# Fitting a nanobody to acylphosphatase

How can a binder cover a protein's oily side chains when they lie among charged ones? Burying hydrocarbon is generally favorable, but taking water away from a charge is costly unless a polar partner replaces it. This site on acylphosphatase poses that problem across a helix and neighboring strands. The binding effects and structures described here, however plausible, are computed rather than measured.

Target sequence: MTIKTIQIVVTGQVQGVGFRFSTYQKATKIKLTGYVKNLSTGQVEIVTQGSEEQIKELLQWLDDGGPRSAHIERYHVTDYTKDTVFSRFAVTY

Starting nanobody: QLQLVESGGGLVQAGGSMRLSCAASRNVRFLTVGWHRQAPGKQRELVAKIFLSLPEYADSVKGRFTISRDNTKNTVYLQMNSLKVEDTAVYYCAAQETFTRFDYWGQGTQVTVSS

Predicted complex (target, then binder):
Amino acid sequence: MTIKTIQIVVTGQVQGVGFRFSTYQKATKIKLTGYVKNLSTGQVEIVTQGSEEQIKELLQWLDDGGPRSAHIERYHVTDYTKDTVFSRFAVTY
Amino acid sequence: QLQLVESGGGLVQAGGSMRLSCAASRNVRFLTVGWHRQAPGKQRELVAKIFLSLPEYADSVKGRFTISRDNTKNTVYLQMNSLKVEDTAVYYCAAQETFTRFDYWGQGTQVTVSS
């Protein structure tokens, strides 16, 4: 099983609407590790570490619209280039 | 913008094999890339798709077709074995930035399976 780490940048009405907490709950249920963080641009950054199947499950949740309280316009996925091992999923600032 | 170029199509006898290639103009590592086909007078149908190393197949091709990718060449392959006349179609490479629809399409390559 190959572990991957990715960065997801989410654009939309995603700050101040419970999006980070909902992402934390979803990622923890899937058993992904990493973090979710508001960006100064109004976007949300998700960095997540896990199997390809776990990552796919999170991305499908985003495609389905995430939490009802948020409006996801789009998201963009890239490699996370730092060699960080995450032991849990956290909301960060 | 992403451009997709298919190659490898042609004429093959039933029971034969053929490999299609889809070259992408940029890195598609985190996109879902797939193959659709359209026979004359029929709707375009998904044949196979791959996200990272996770393939999915239409039931009609399971066990006969294999999708794979080489990210160093930005290329996705469809290995087609045990070909049947009903596999005759134009095959399209497509890519999606979301899991809901394919946003980018190639021009297509003809595959003709003769009895």

Numbering is sequential along each chain and follows no antibody scheme. The binder starts with all three binding loops engaged. In CDR1, R29 and F30 meet the target's strands. In CDR2, F51 through L54 and E56 gather around the helix, and F99 of CDR3 sits farther along it.

## Design 1: L54Q

Q: Is predicted binding worse or better with L54Q?

A: Worse. Binder L54 rests against target E52, E53 and K56, and the glutamine variant cannot be placed reliably. Charged side chains have hydrocarbon stems, which leucine probably covers better than a polar amide does. The starting design stays.

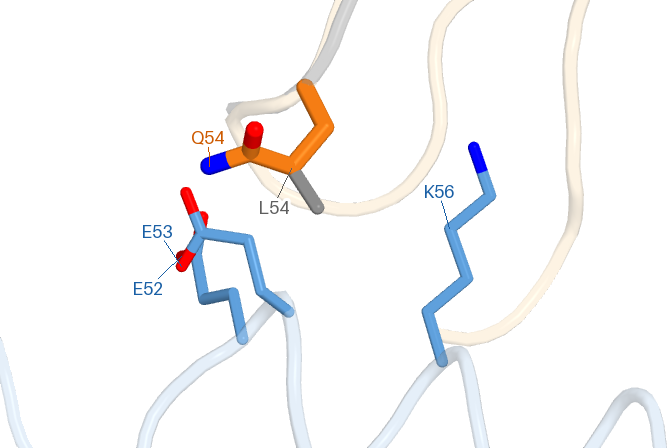
L54Q is overlaid on the earlier pose near target E52, E53 and K56, with the old side chain gray, the new one orange and target residues blue. Here and below, any dashes link polar atoms that lie close in one sampled model; the text goes by what most predictions agree on, which may be fewer bonds.

## Design 2: R29K+F30H+L52R

Q: What does R29K+F30H+L52R do to predicted affinity?

A: It lowers it sharply. Originally, binder R29 forms a salt bridge with target D79, F30 covers target I6, V77, T78 and D79, and L52 touches target K4 and E52. The variant's contacts are uncertain. Making two hydrophobic residues polar may be costly, but no substitution is isolated.

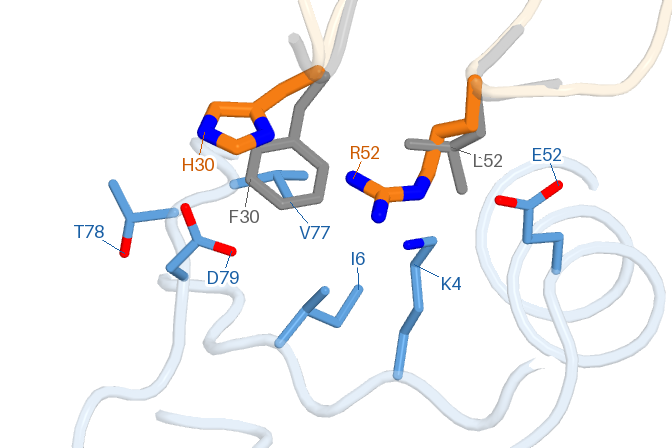
F30H and L52R are overlaid on the earlier pose near target K4, I6, E52 and V77 to D79.

## Design 3: F99L

Q: Does the F99L variant show enhanced or diminished affinity in the model?

A: Predicted affinity is diminished. Binder F99 lies against target L59 and D63, with a backbone hydrogen bond to the latter. The variant has no dependable pose. Perhaps the smaller leucine seats poorly in this particular version of the loop.

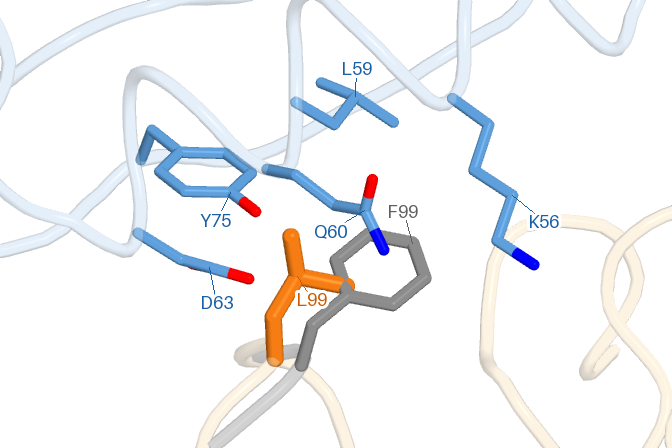
F99L is overlaid on the earlier pose near target K56, L59, Q60 and D63.

## Design 4: R29K+F30Y+T100I

Q: Does R29K+F30Y+T100I affect how the nanobody binds?

A: It seems to: predicted binding improves. Binder K29 keeps the salt bridge to target D79 without arginine's close approach to the like-charged target K4. Y30 preserves the ring's packing and adds a hydrogen bond to target D79. I100 rests against target D63, which threonine only grazes. Any of these could help, and all three carry forward in the best design so far.

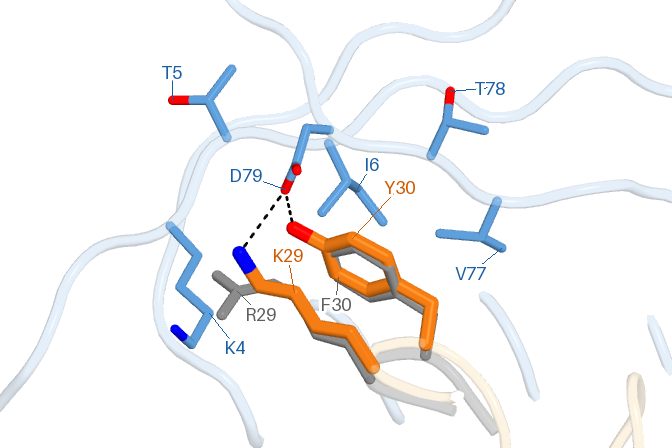
F30Y and R29K appear beside target K4 to I6 and V77 to D79.

## Design 5: Y30I+F51Y+T98L

Q: How does Y30I+F51Y+T98L affect recognition of the target?

A: Predicted recognition suffers greatly, and no trustworthy pose emerges. Beforehand, binder Y30 covers the strands, F51 meets target K56 and L59, and T98 touches target D63. Isoleucine lacks tyrosine's ring and hydroxyl, while Y51 may push a hydroxyl into an oily contact. The share of each substitution is unknown.

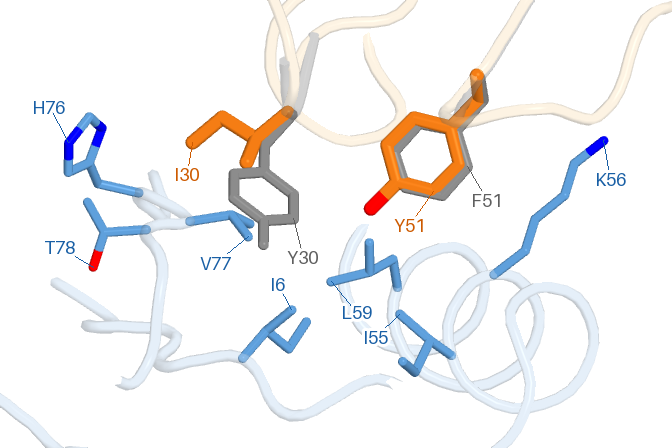
Y30I and F51Y are overlaid on the earlier pose near target I6, I55, K56, L59 and V77.

## Design 6: F99L

Q: Is predicted binding worse or better with F99L added to design 4?

A: Worse. Here binder F99 touches target K56, L59, Q60 and D63. L99 keeps only the packing against D63 and loses the backbone hydrogen bond to it. Leucine has the same backbone atoms as phenylalanine, so this suggests a shift in how the loop sits.

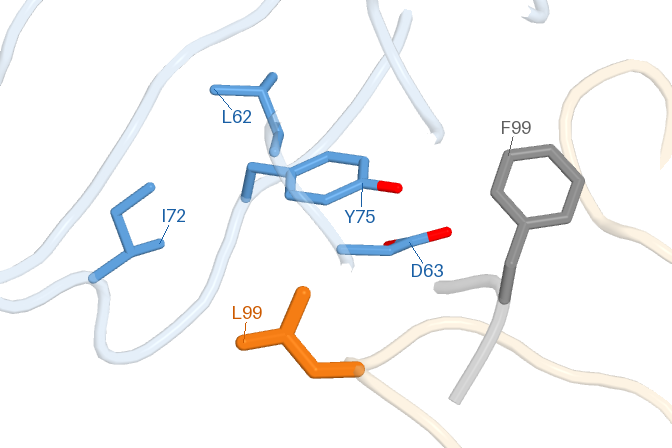
F99L appears near target L62, D63, I72 and Y75, with the old binder overlaid on the new pose.

## Design 7: L54K+F99H+I100W

Q: What does L54K+F99H+I100W do to computed affinity?

A: It lowers it greatly. Binder L54, F99 and I100 all lean on the target helix, and their replacements cannot be located with confidence. Lysine might be repelled by target K56 despite the nearby glutamates, histidine is more polar than phenylalanine, and tryptophan may crowd target D63. These possibilities cannot be separated.

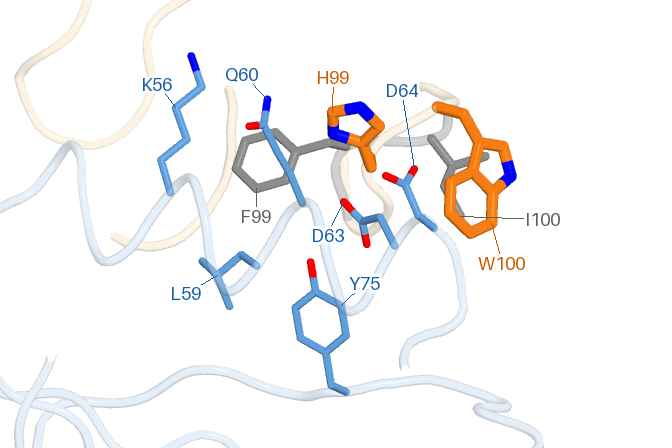
F99H and I100W are overlaid on the earlier pose near target K56, L59, Q60 and D63.

## Design 8: Y30R+S53Y+E97I

Q: Is affinity enhanced or diminished in the Y30R+S53Y+E97I variant?

A: It is predicted to be much diminished, and the pose is unresolved. Binder Y30 and S53 hydrogen-bond to target D79 and E52 respectively, while E97 only brushes target Y75. Arginine may cover the strands poorly, and tyrosine may be too large for serine's place, though neither is tested alone.

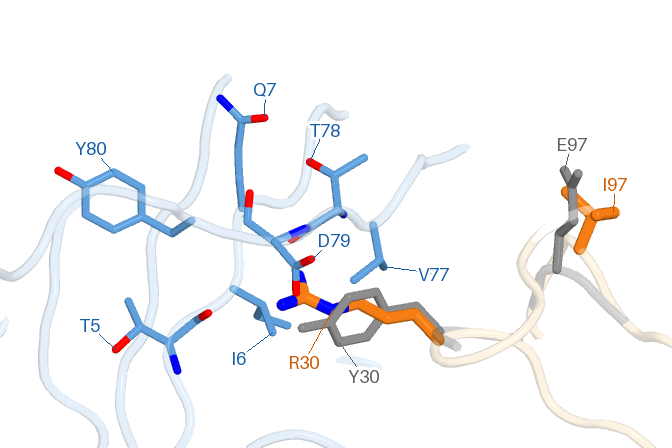
Y30R and E97I are overlaid on the earlier pose near target T5 to Q7 and V77 to Y80.

## Design 9: T98M

Q: Does T98M affect binding to the target?

A: It seems to: modelled binding weakens. Binder T98 touches target D63, whereas the longer methionine reaches target Y75 and V77. Meanwhile, binder F99 leaves target K56, L59 and Q60 for I72. The new contacts apparently do not repay the lost hold on the helix.

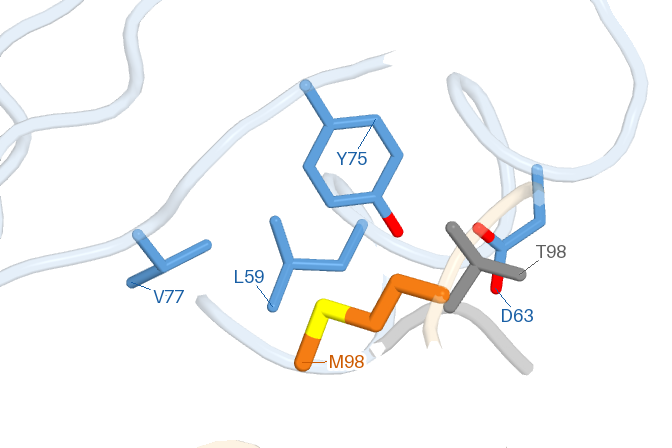
T98M appears beside target L59, D63, Y75 and V77.

## Design 10: S53A

Q: What is the effect of S53A on recognition?

A: Predicted recognition suffers. Binder S53 hydrogen-bonds to target E52 through both backbone and side chain. Alanine keeps only the backbone bond, so the missing hydroxyl is the likely cause. Binder I100 also loses contact with target D63.

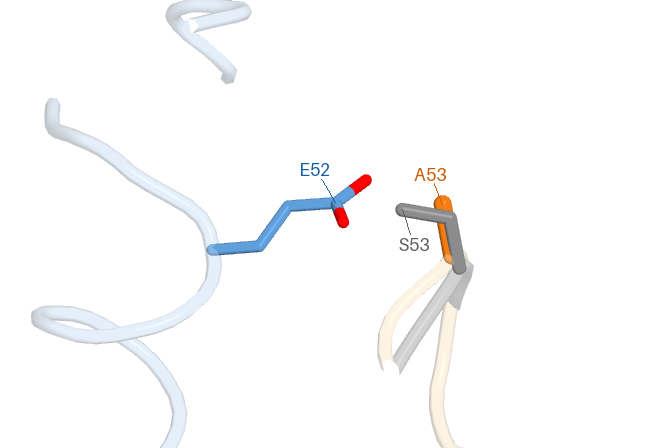
S53A appears beside target E52.

## Design 11: K29R+F51D+S53R

Q: Is predicted binding worse or better with K29R+F51D+S53R?

A: Far worse, with no reliable placement. Binder K29 reverts to the arginine that earlier lies close to target K4. Aspartate puts a charge where F51 covers target L59, and arginine replaces the small serine bonded to target E52. Opposite charges are available nearby, but pairing them may not compensate for lost packing and fit.

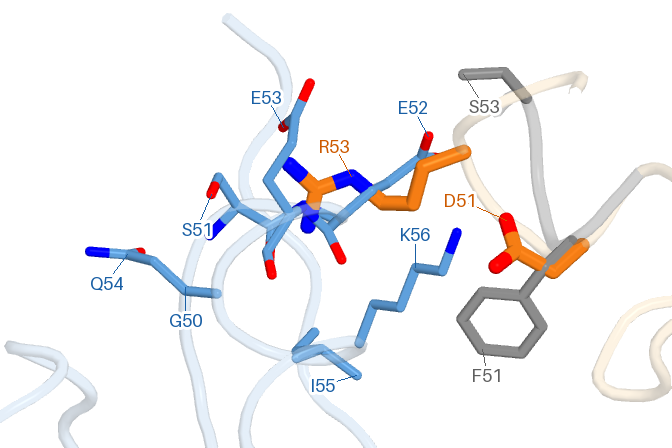
S53R and F51D are overlaid on the earlier pose near target G50 to K56.

## Design 12: S53G

Q: What does S53G do to expected affinity?

A: It lowers it. Like alanine, glycine retains the backbone bond to target E52 but lacks serine's side-chain bond, and binder I100 again leaves target D63. Together, the two variants suggest that small size is insufficient without the hydroxyl.

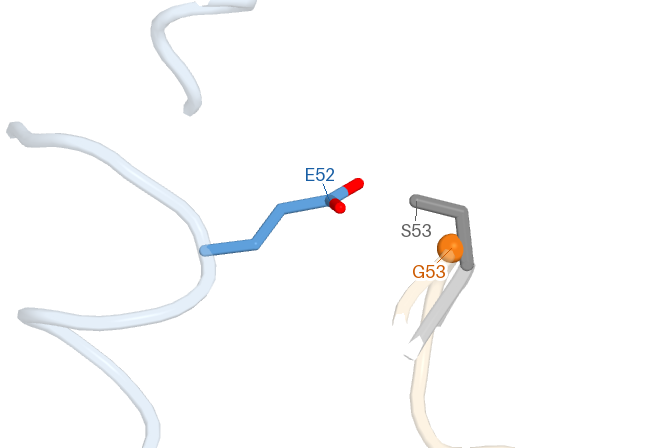
S53G appears beside target E52.

## Design 13: E56D+T98Y+I100R

Q: Does E56D+T98Y+I100R enhance or diminish affinity relative to the best design so far?

A: Neither; predicted affinity is comparable. Shortening binder E56 to aspartate loses the salt bridge to target K56. Y98 trades threonine's contact with target D63 for target R74 and Y75, and R100 only skims D63, where isoleucine packs. Gains and losses may cancel, or each may be small. Design 4 stays.

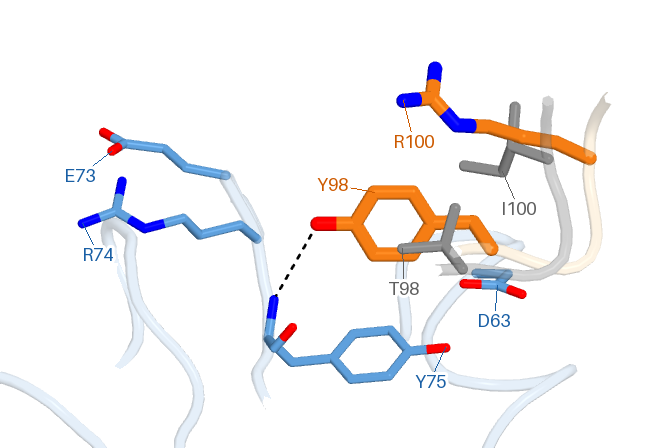
T98Y and I100R appear beside target D63, E73, R74 and Y75.

## Design 14: L52I

Q: Does L52I affect how the nanobody binds?

A: It seems to: predicted binding weakens severely. Binder L52 rests against target E52, and the variant has no convincing pose. Isoleucine is equally large but branches nearer the backbone, which might disturb CDR2. The contact alone does not explain so large a loss.

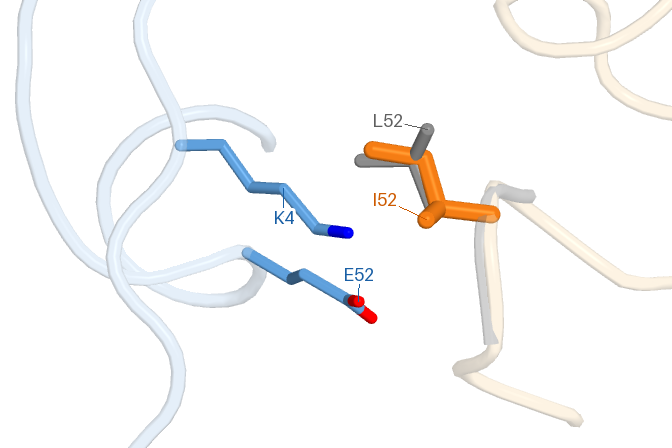
L52I appears beside target K4 and E52.

## Design 15: Q96G

Q: How does Q96G affect recognition of the target?

A: Predicted recognition improves. Neither residue at binder position 96 touches the target consistently, and binder I100 loses its packing against target D63, so contacts do not explain the gain. Glycine permits unusual backbone angles and may let CDR3 settle more comfortably. Q96G carries forward.

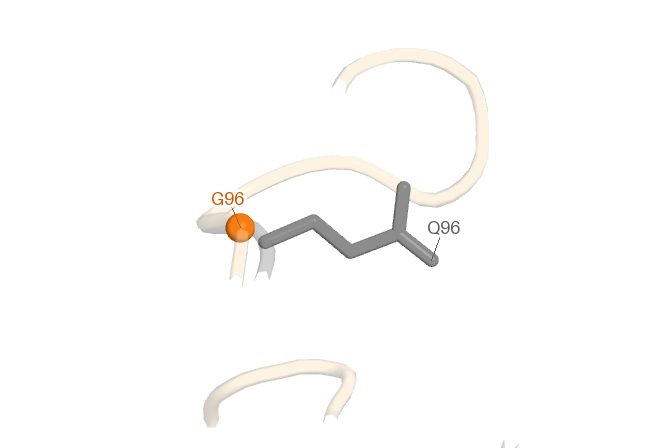
Q96G is shown with no target residue close enough to draw.

## Design 16: F99L

Q: Is predicted binding worse or better with F99L added to design 15?

A: Far better. Binder L99 retains phenylalanine's contacts with target K56, L59 and Q60 and its backbone hydrogen bond to D63. Binder E97 gains a hydrogen bond to target H76, and I100 regains target D63 as T98 leaves it.

Only Q96G separates this variant from design 6, so the effect of F99L depends on binder position 96. Glycine plausibly lets the loop seat leucine against the helix. F99L is kept.

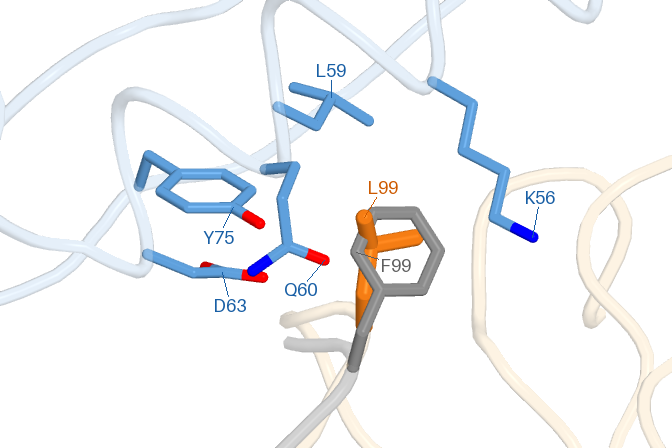
F99L appears beside target K56, L59, Q60, D63 and Y75.

## R29K+F30Y+Q96G+F99L+T100I together

Design 16 is the best overall, with a confidently modelled interface and far better predicted binding than the start.

Final sequence: QLQLVESGGGLVQAGGSMRLSCAASRNVKYLTVGWHRQAPGKQRELVAKIFLSLPEYADSVKGRFTISRDNTKNTVYLQMNSLKVEDTAVYYCAAGETLIRFDYWGQGTQVTVSS

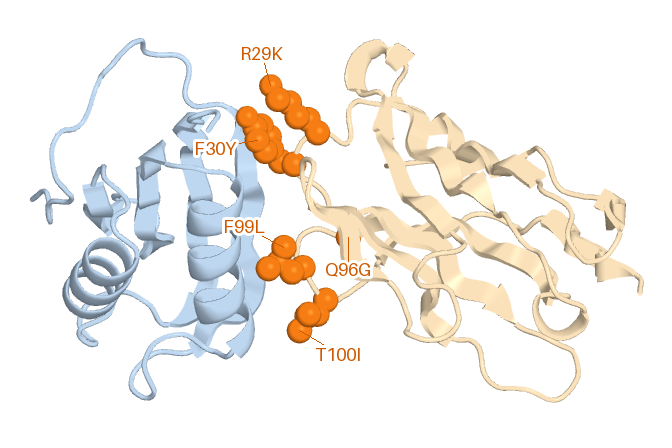
The whole complex shows the target in pale blue and the binder in pale orange, with side chains that differ from the start as orange spheres.

## What this target wants from a binder

On the strands, the predictions favor an aromatic ring at binder position 30 and a positive charge at 29. Y30 covers target I6 and V77 and hydrogen-bonds to D79, which also pairs with binder K29. Their benefit is seen only as a group with I100.

On the helix, they favor hydrophobic binder residues F51, L52 and L54, which cover target I55, L59 and neighboring charged residues, plus the small hydroxyl side chain of S53 for target E52. Binder E56 pairs with target K56, although one combination loses that bridge at no net cost.

In CDR3, they favor glycine at 96 together with leucine at 99, keeping the helix packing and the backbone bond to target D63.

They argue against polar replacements for the hydrophobic CDR2 residues, isoleucine at 52, removing the hydroxyl at 53, and substitutions that draw binder residue 99 away from target K56, L59 and Q60.